Nanobody variants against a DUF1844 domain-containing protein

The target is a DUF1844 domain-containing protein from Actinomycetota. The site considered here is mostly helical and mixes hydrophobic side chains with uncharged polar ones.

Target sequence: MSGLWTPGGGEPTPPQGNPVPAPEANAGSESEMGPEAAAEMARIRSEIASISVADHIANHAIGLWQLAVIHLTPDTASPTPNLSTINLDEARLAIDAMACLVDGLGSDLGENAETLQEALAQLRLAYVEVSEKINSGN

The binder is a 118-residue nanobody that starts from this sequence: EVQLVESGGGVVQPGRSLRLSCAASGFSLLLYVMHWVRQAPGKGLEWIGNIDVGIVTNYNPSLKSLVTISRDDSTNTLYLQMNSLRAEDTAIYYCARSSVFSEEIDYWGKGTLVTVSS

Here is the predicted structure of the unmutated complex.
């Protein structure tokens, strides 16, 4: 029996009884897509389609690069450098994922290929340096 | 070959605003920490601020309320917005690059002169 539970991330759940359609709920409510929202969605779709898939892929690869950098560098925004984001396993996963895109696609990434290869090379060198510092113990 | 070319300098009246640009070529500025540094006549270099990974900006505390650093990835261009300009802001303004893994600047622009004068 699930005890008394308060929302917080939990369970969806209760079966919604069939509300009568009465609430058009209306004014202000719900999920109906109005004409302005539909037009905005169409505009957004057209903008996305106008960007090449290779450029979309390059943007995702830069996102992985950023995640790897975060997991390889301390946070220095506070007065004491915060090491809580350093995580070699997470950095390695991001590097490996980026490498799959960059090495697997090669020149199919077009004009971004060289920049992404540089980014990946920076990460691989940094990963080795951070890993050696950790493994050598201080 | 890495190049950094600043522009937008010139003579401006006190109290006005000015935006400087730094066009980067030979590398993607997304992958580096980009800095603005200035040098007033007869003075040493003064660090203004930077923008690094994740679009985090850091500023010299004495200038923080007067300047904003931004970048436009589509044009590979770094910007410095300066507000409420004063005569003491007269200087050569440089953009500069460093690795995200190091604090050492490895490339400097040639600079652009800003003169704040009535």
């Amino acid at each position: 029996m699930s005890g008394l539970w308060t929302p917080g991330g939990g369970e969806p759940t209760p079966p919604q009884g069939n509300p009568v359609p009465a609430p058009e709920a209306n004014a202000g409510s719900e999920s109906e897509m109005g004409p302005e929202a539909a037009a905005e969605m169409a505009r957004i779709r057209s903008e996305i389609a106008s960007i090449s898939v290779a450029d979309h892929i390059a943007n995702h690869a830069i996102g992985l690069w950023q995640l790897a950098v975060i997991h390889l560098t301390p946070d220095t925004a506070s007065p004491t450098p915060n090491l809580s984001t350093i995580n070699l396993d997470e950095a390695r996963l991001a590097i490996d994922a980026m490498a799959c895109l960059v090495d697997g696609l090669g020149s199919d990434l077009g004009e971004n290929a060289e920049t992404l290869q540089e980014a990946l090379a920076q990460l691989r060198l940094a990963y080795v340096e951070v890993s050696e510092k950790i493994n050598s113990g201080n | 070959e890495v190049q950094l070319v600043e522009s937008g300098g010139g003579v401006v009246q006190p109290g006005r605003s000015l935006r400087l640009s730094c066009a980067a070529s030979g590398f993607s500025l997304l992958l580096y920490v980009m800095h603005w540094v200035r040098q007033a006549p007869g003075k040493g270099l003064e660090w203004i601020g930077n923008i690094d990974v994740g679009i985090v900006t850091n500023y010299n505390p004495s200038l923080k309320s007067l300047v904003t650093i931004s970048r436009d990835d589509s044009t590979n261009t770094l910007y410095l917005q300066m507000n409420s300009l004063r005569a003491e802001d007269t200087a050569i303004y440089y953009c500069a690059r460093s690795s995200v893994f190091s604090e050492e600047i490895d490339y400097w622009g040639k600079g652009t002169l800003v003169t704040v004068s009535s």

On the target, the site comprises Ile62, Trp65, Gln66, Val69, Ile70 and Leu72 in one helical stretch, the loop residue Thr73, and Thr115, Leu116, Ala119, Gln122, Leu123 and Ala126 in another helical stretch. All structures and binding changes are computed predictions, not measurements. Each round edits the template, meaning the best design so far, and compares the variant with it.

Round 1 makes the edit F101L in the binder's CDR3, and predicted binding weakens relative to the template. Leucine stays hydrophobic but gives up the aromatic ring. Neither design is placed reliably on the target, so contacts cannot explain the loss.

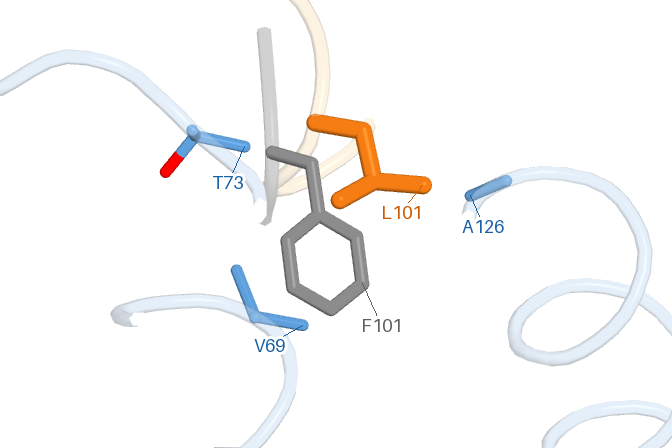
F101L is shown with the old binder overlaid on the new pose, the old side chain in gray, the new one in orange, and target Val69, Thr73 and Ala126 in blue. Here and below, any dashes link polar atoms that lie close in one sampled model; the text counts only contacts that most of the models share.

With F101M in round 2, modelled binding to the target gets worse. A flexible, sulfur-containing chain replaces the rigid ring, and the binder's placement remains uncertain.

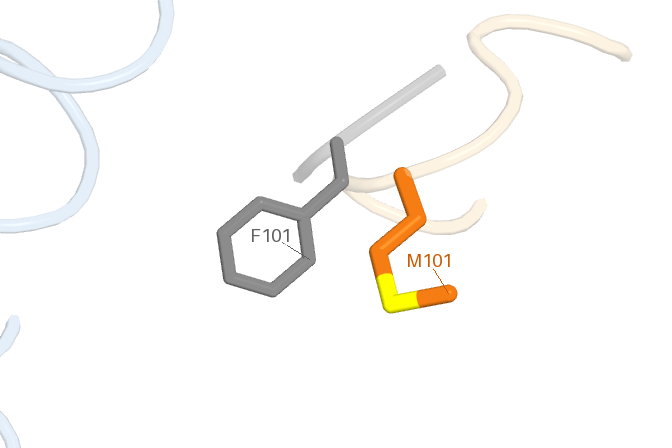
F101M is shown with the old binder overlaid on the new pose and no target residue near enough to draw.

In round 3, the F101Y variant is expected to lose affinity. Tyrosine keeps the ring and adds a hydroxyl, which suggests that aromatic character alone is not enough, although there is no dependable pose to show why.

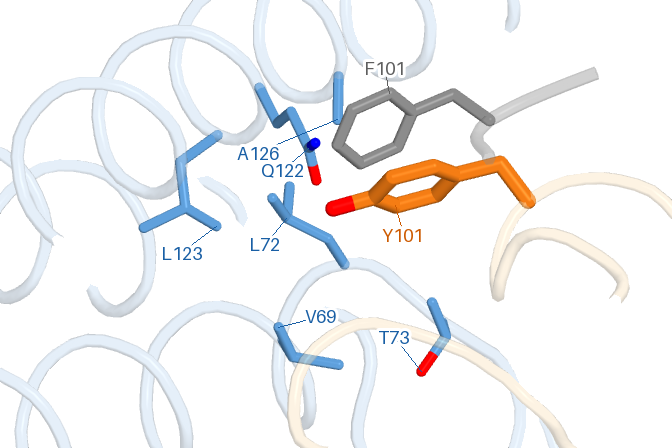
F101Y is shown with target Val69, Leu72, Thr73, Gln122, Leu123 and Ala126.

The predicted affinity of F101V, in round 4, trails that of the template. Valine is hydrophobic but short and branched, and the complex is again too uncertain to interpret.

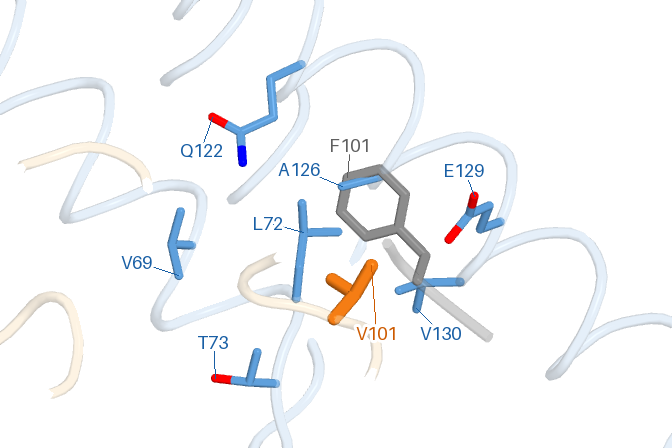
F101V appears among target residues including Val69, Leu72, Gln122 and Ala126.

Round 5 makes the edit Y32R in CDR1, and computed binding weakens. A neutral aromatic side chain becomes long and positively charged, but no trustworthy contacts link that change to the result.

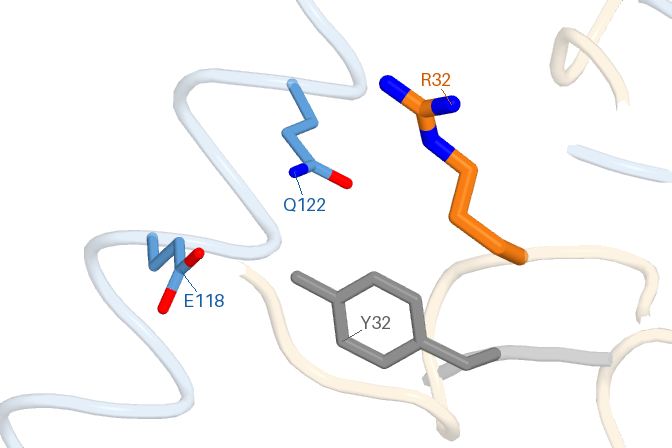
Y32R is shown beside target Glu118 and Gln122.

With F101H in round 6, predicted binding gets worse. Histidine offers a smaller, more polar ring, and the pose stays unresolved. The starting design remains the template.

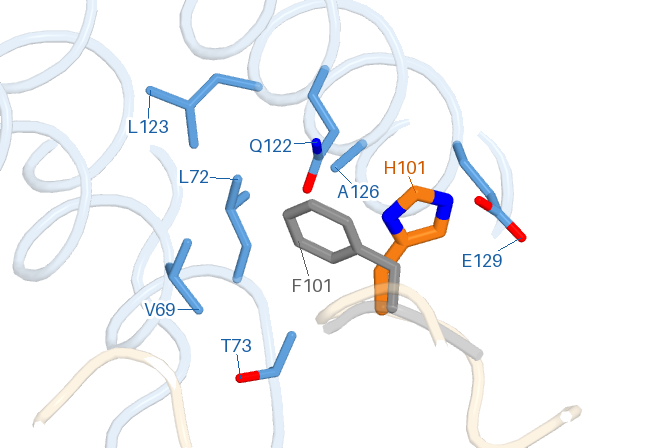
F101H appears among target residues including Val69, Leu72, Leu123 and Glu129.

In round 7, the V100P variant is expected to gain affinity. The binder now takes a well-defined pose, with Pro100 in CDR3 resting against target Trp65 and Val69. Proline restricts the backbone and presents a nonpolar ring that suits a tryptophan neighbour, so it may help both by shaping the loop and by packing. V100P is carried forward.

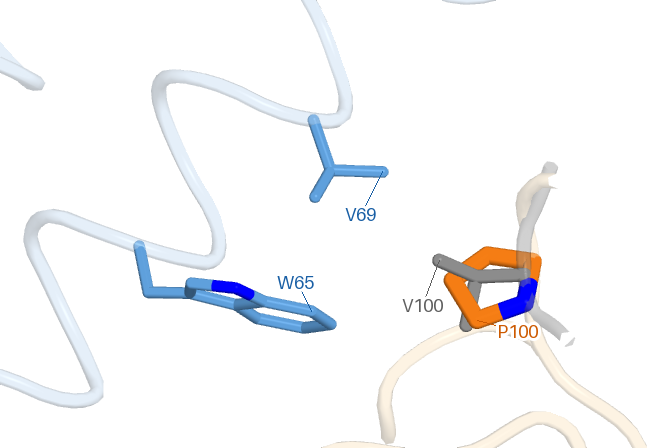
V100P is shown with target Trp65 and Val69.

The modelled affinity conferred by L31F, in round 8, exceeds that of the template. In CDR1, Leu31 lies against target Ile62, Trp65 and Ala119, and Phe31 keeps these partners while also reaching Thr115. The pose shifts, and binder Leu30 and Ile55 lose their packing against target Ile62 and Gln66, respectively. The broader ring plausibly covers this largely nonpolar patch well enough to outweigh those losses. L31F joins the template.

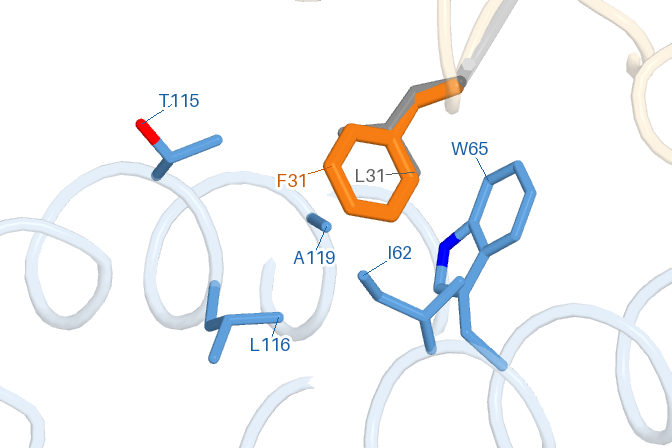
L31F is shown with target Ile62, Trp65, Thr115, Leu116 and Ala119, with the old binder overlaid on the new pose.

Round 9 makes the edit F31D, and predicted binding weakens sharply. The template's Phe31 covers target Ile62, Trp65, Thr115 and Ala119, whereas the aspartate variant cannot be placed with confidence. Losing the ring and bringing a charge to a surface with little to offset its desolvation is a likely cause. Phe31 stays.

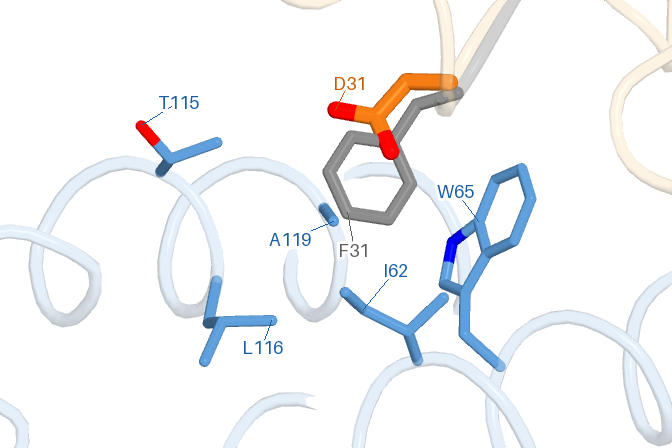
F31D is overlaid on the earlier design's pose, beside target Ile62, Trp65, Thr115, Leu116 and Ala119.

With G54F in round 10, modelled binding gets much better. In CDR2, Gly54 only grazes target Gln66, while Phe54 packs against Gln66, Val69 and Ile70. Elsewhere, binder Phe101 gains contact with target Leu72. The ring appears to bury helix surface that glycine leaves open, and may also help seat CDR3. G54F is carried forward alongside V100P and L31F.

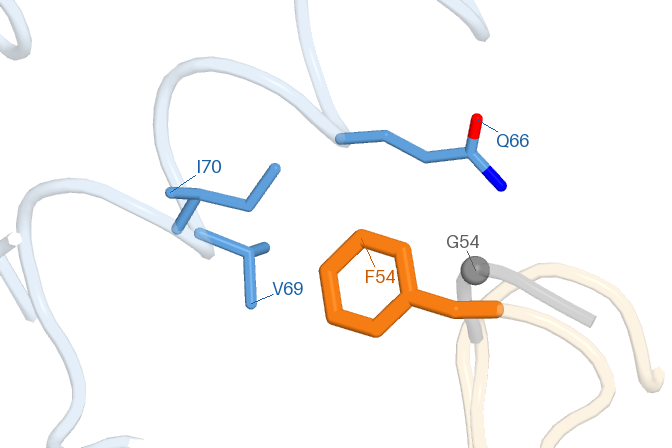
G54F is shown with target Gln66, Val69 and Ile70.

In round 11, the F101N variant is expected to lose a great deal of affinity. In the template, Phe101 bridges the helical stretches, meeting target Val69, Leu72 and Thr73 on one side and Gln122, Leu123 and Ala126 on the other. With asparagine, the binder no longer has a reliable pose. A small polar amide probably cannot fill this mostly hydrophobic space. The earlier losses at this position are also consistent with a need for a large, flat, fully nonpolar side chain.

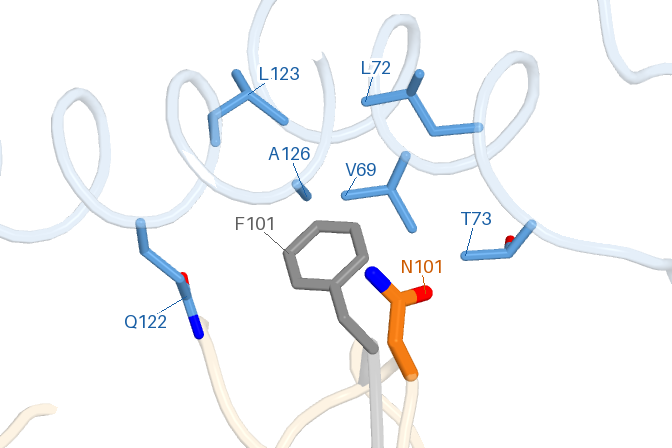
F101N is overlaid on the earlier design's pose, beside target Val69, Leu72, Thr73, Gln122, Leu123 and Ala126.

The computed affinity of S99F, in round 12, falls far behind that of the template. In CDR3, Ser99 makes only glancing contact with target Gln122. Phe99 packs against that residue, but binder Phe101 ceases to do so. The added bulk seems to win a contact at the expense of a more useful one, and Ser99 is kept.

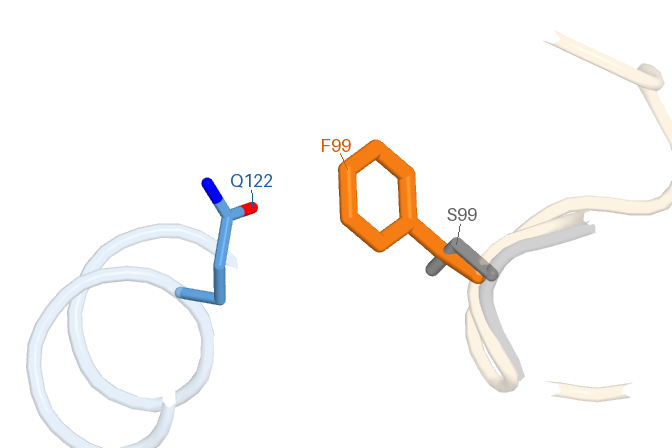
S99F is shown beside target Gln122.

Round 13 makes the edit F54N, and predicted binding weakens. Asn54 retains packing with target Ile70 but loses the ring's packing with Gln66 and Val69. Binder Val53 picks up Val69, apparently without making up the difference. As with glycine, the smaller residue probably covers too little of the helix, and Phe54 stays.

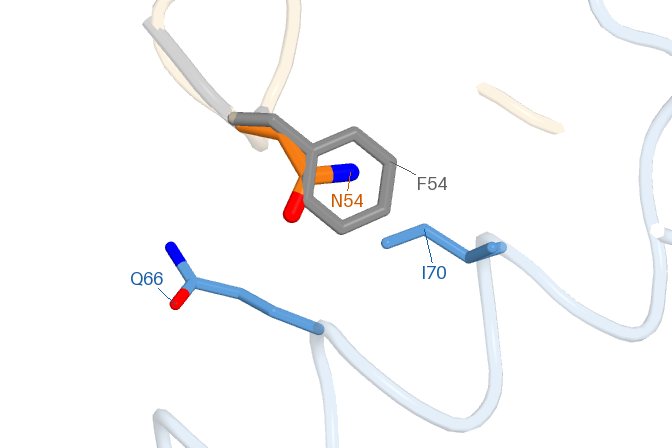
F54N is shown with target Gln66 and Ile70, with the old binder overlaid on the new pose.

With V53Y in round 14, modelled binding gets worse. In CDR2, Val53 sits against target Trp65 and forms a backbone hydrogen bond to Gln66. Tyr53 preserves both interactions and extends to target Val69, while binder Phe54 loses its own contact there. The neighbouring rings may compete for the same surface. Val53 is retained.

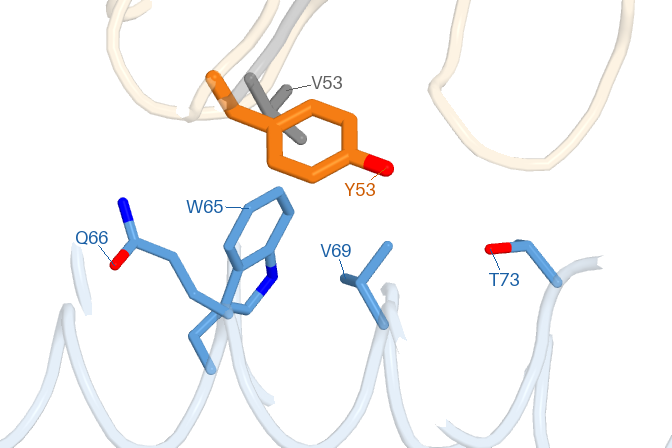
V53Y is shown with target Trp65, Gln66, Val69 and Thr73.

In round 15, the S99M variant is expected to lose substantial affinity. Where serine only brushes target Gln122, methionine packs against it, and binder Phe101 again loses that contact. A flexible chain thus has the same effect as a rigid ring, which points to size as the likely problem.

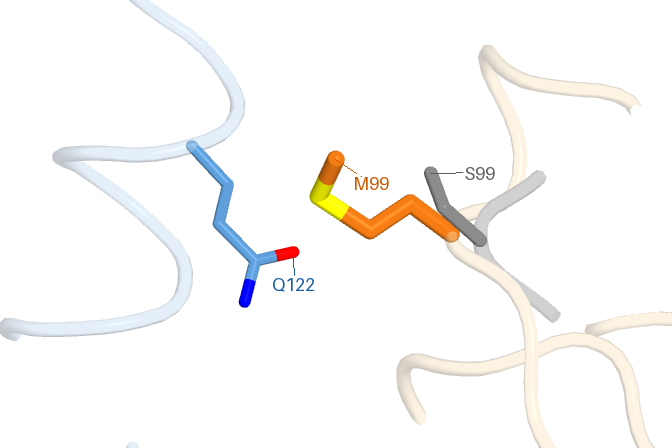
S99M is shown beside target Gln122.

The best design overall is the round 10 variant, which carries L31F, G54F and V100P. Its interface is modelled with confidence, and its predicted binding is far better than that of the starting design.

Final sequence: EVQLVESGGGVVQPGRSLRLSCAASGFSLLFYVMHWVRQAPGKGLEWIGNIDVFIVTNYNPSLKSLVTISRDDSTNTLYLQMNSLRAEDTAIYYCARSSPFSEEIDYWGKGTLVTVSS

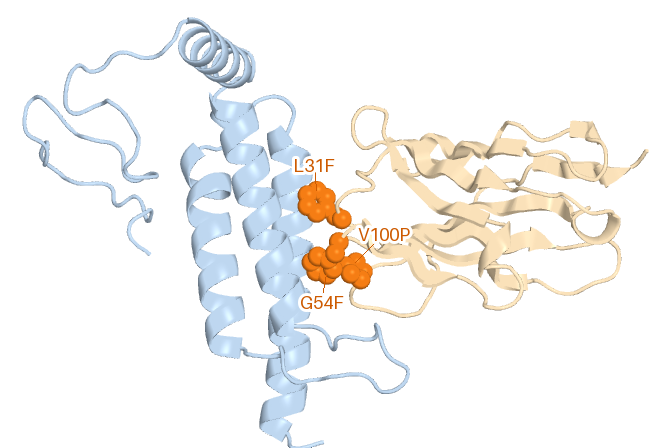
The whole final complex is shown with the target in pale blue, the binder in pale orange, and the side chains changed by L31F, G54F and V100P as orange spheres.

Against this target, the predictions favor a phenylalanine from each CDR laid on the helical surface. Binder Phe31 covers target Ile62, Trp65, Thr115 and Ala119, binder Phe54 covers target Gln66, Val69 and Ile70, and binder Phe101 spans from target Val69, Leu72 and Thr73 to Gln122, Leu123 and Ala126. Compact binder residues are favored beside these rings: Pro100 and Val53 both rest on target Trp65, the Val53 backbone hydrogen-bonds to target Gln66, and a small serine at position 99 appears to leave room for Phe101.

The predictions disfavor small polar or charged replacements for the rings, and at position 101 none of the aliphatic or aromatic alternatives tried matches phenylalanine. Arginine at position 32 also fares worse in the starting design, for reasons that remain unclear. Added bulk is disfavored at positions 53 and 99, where each new contact comes with the loss of one made by a nearby phenylalanine.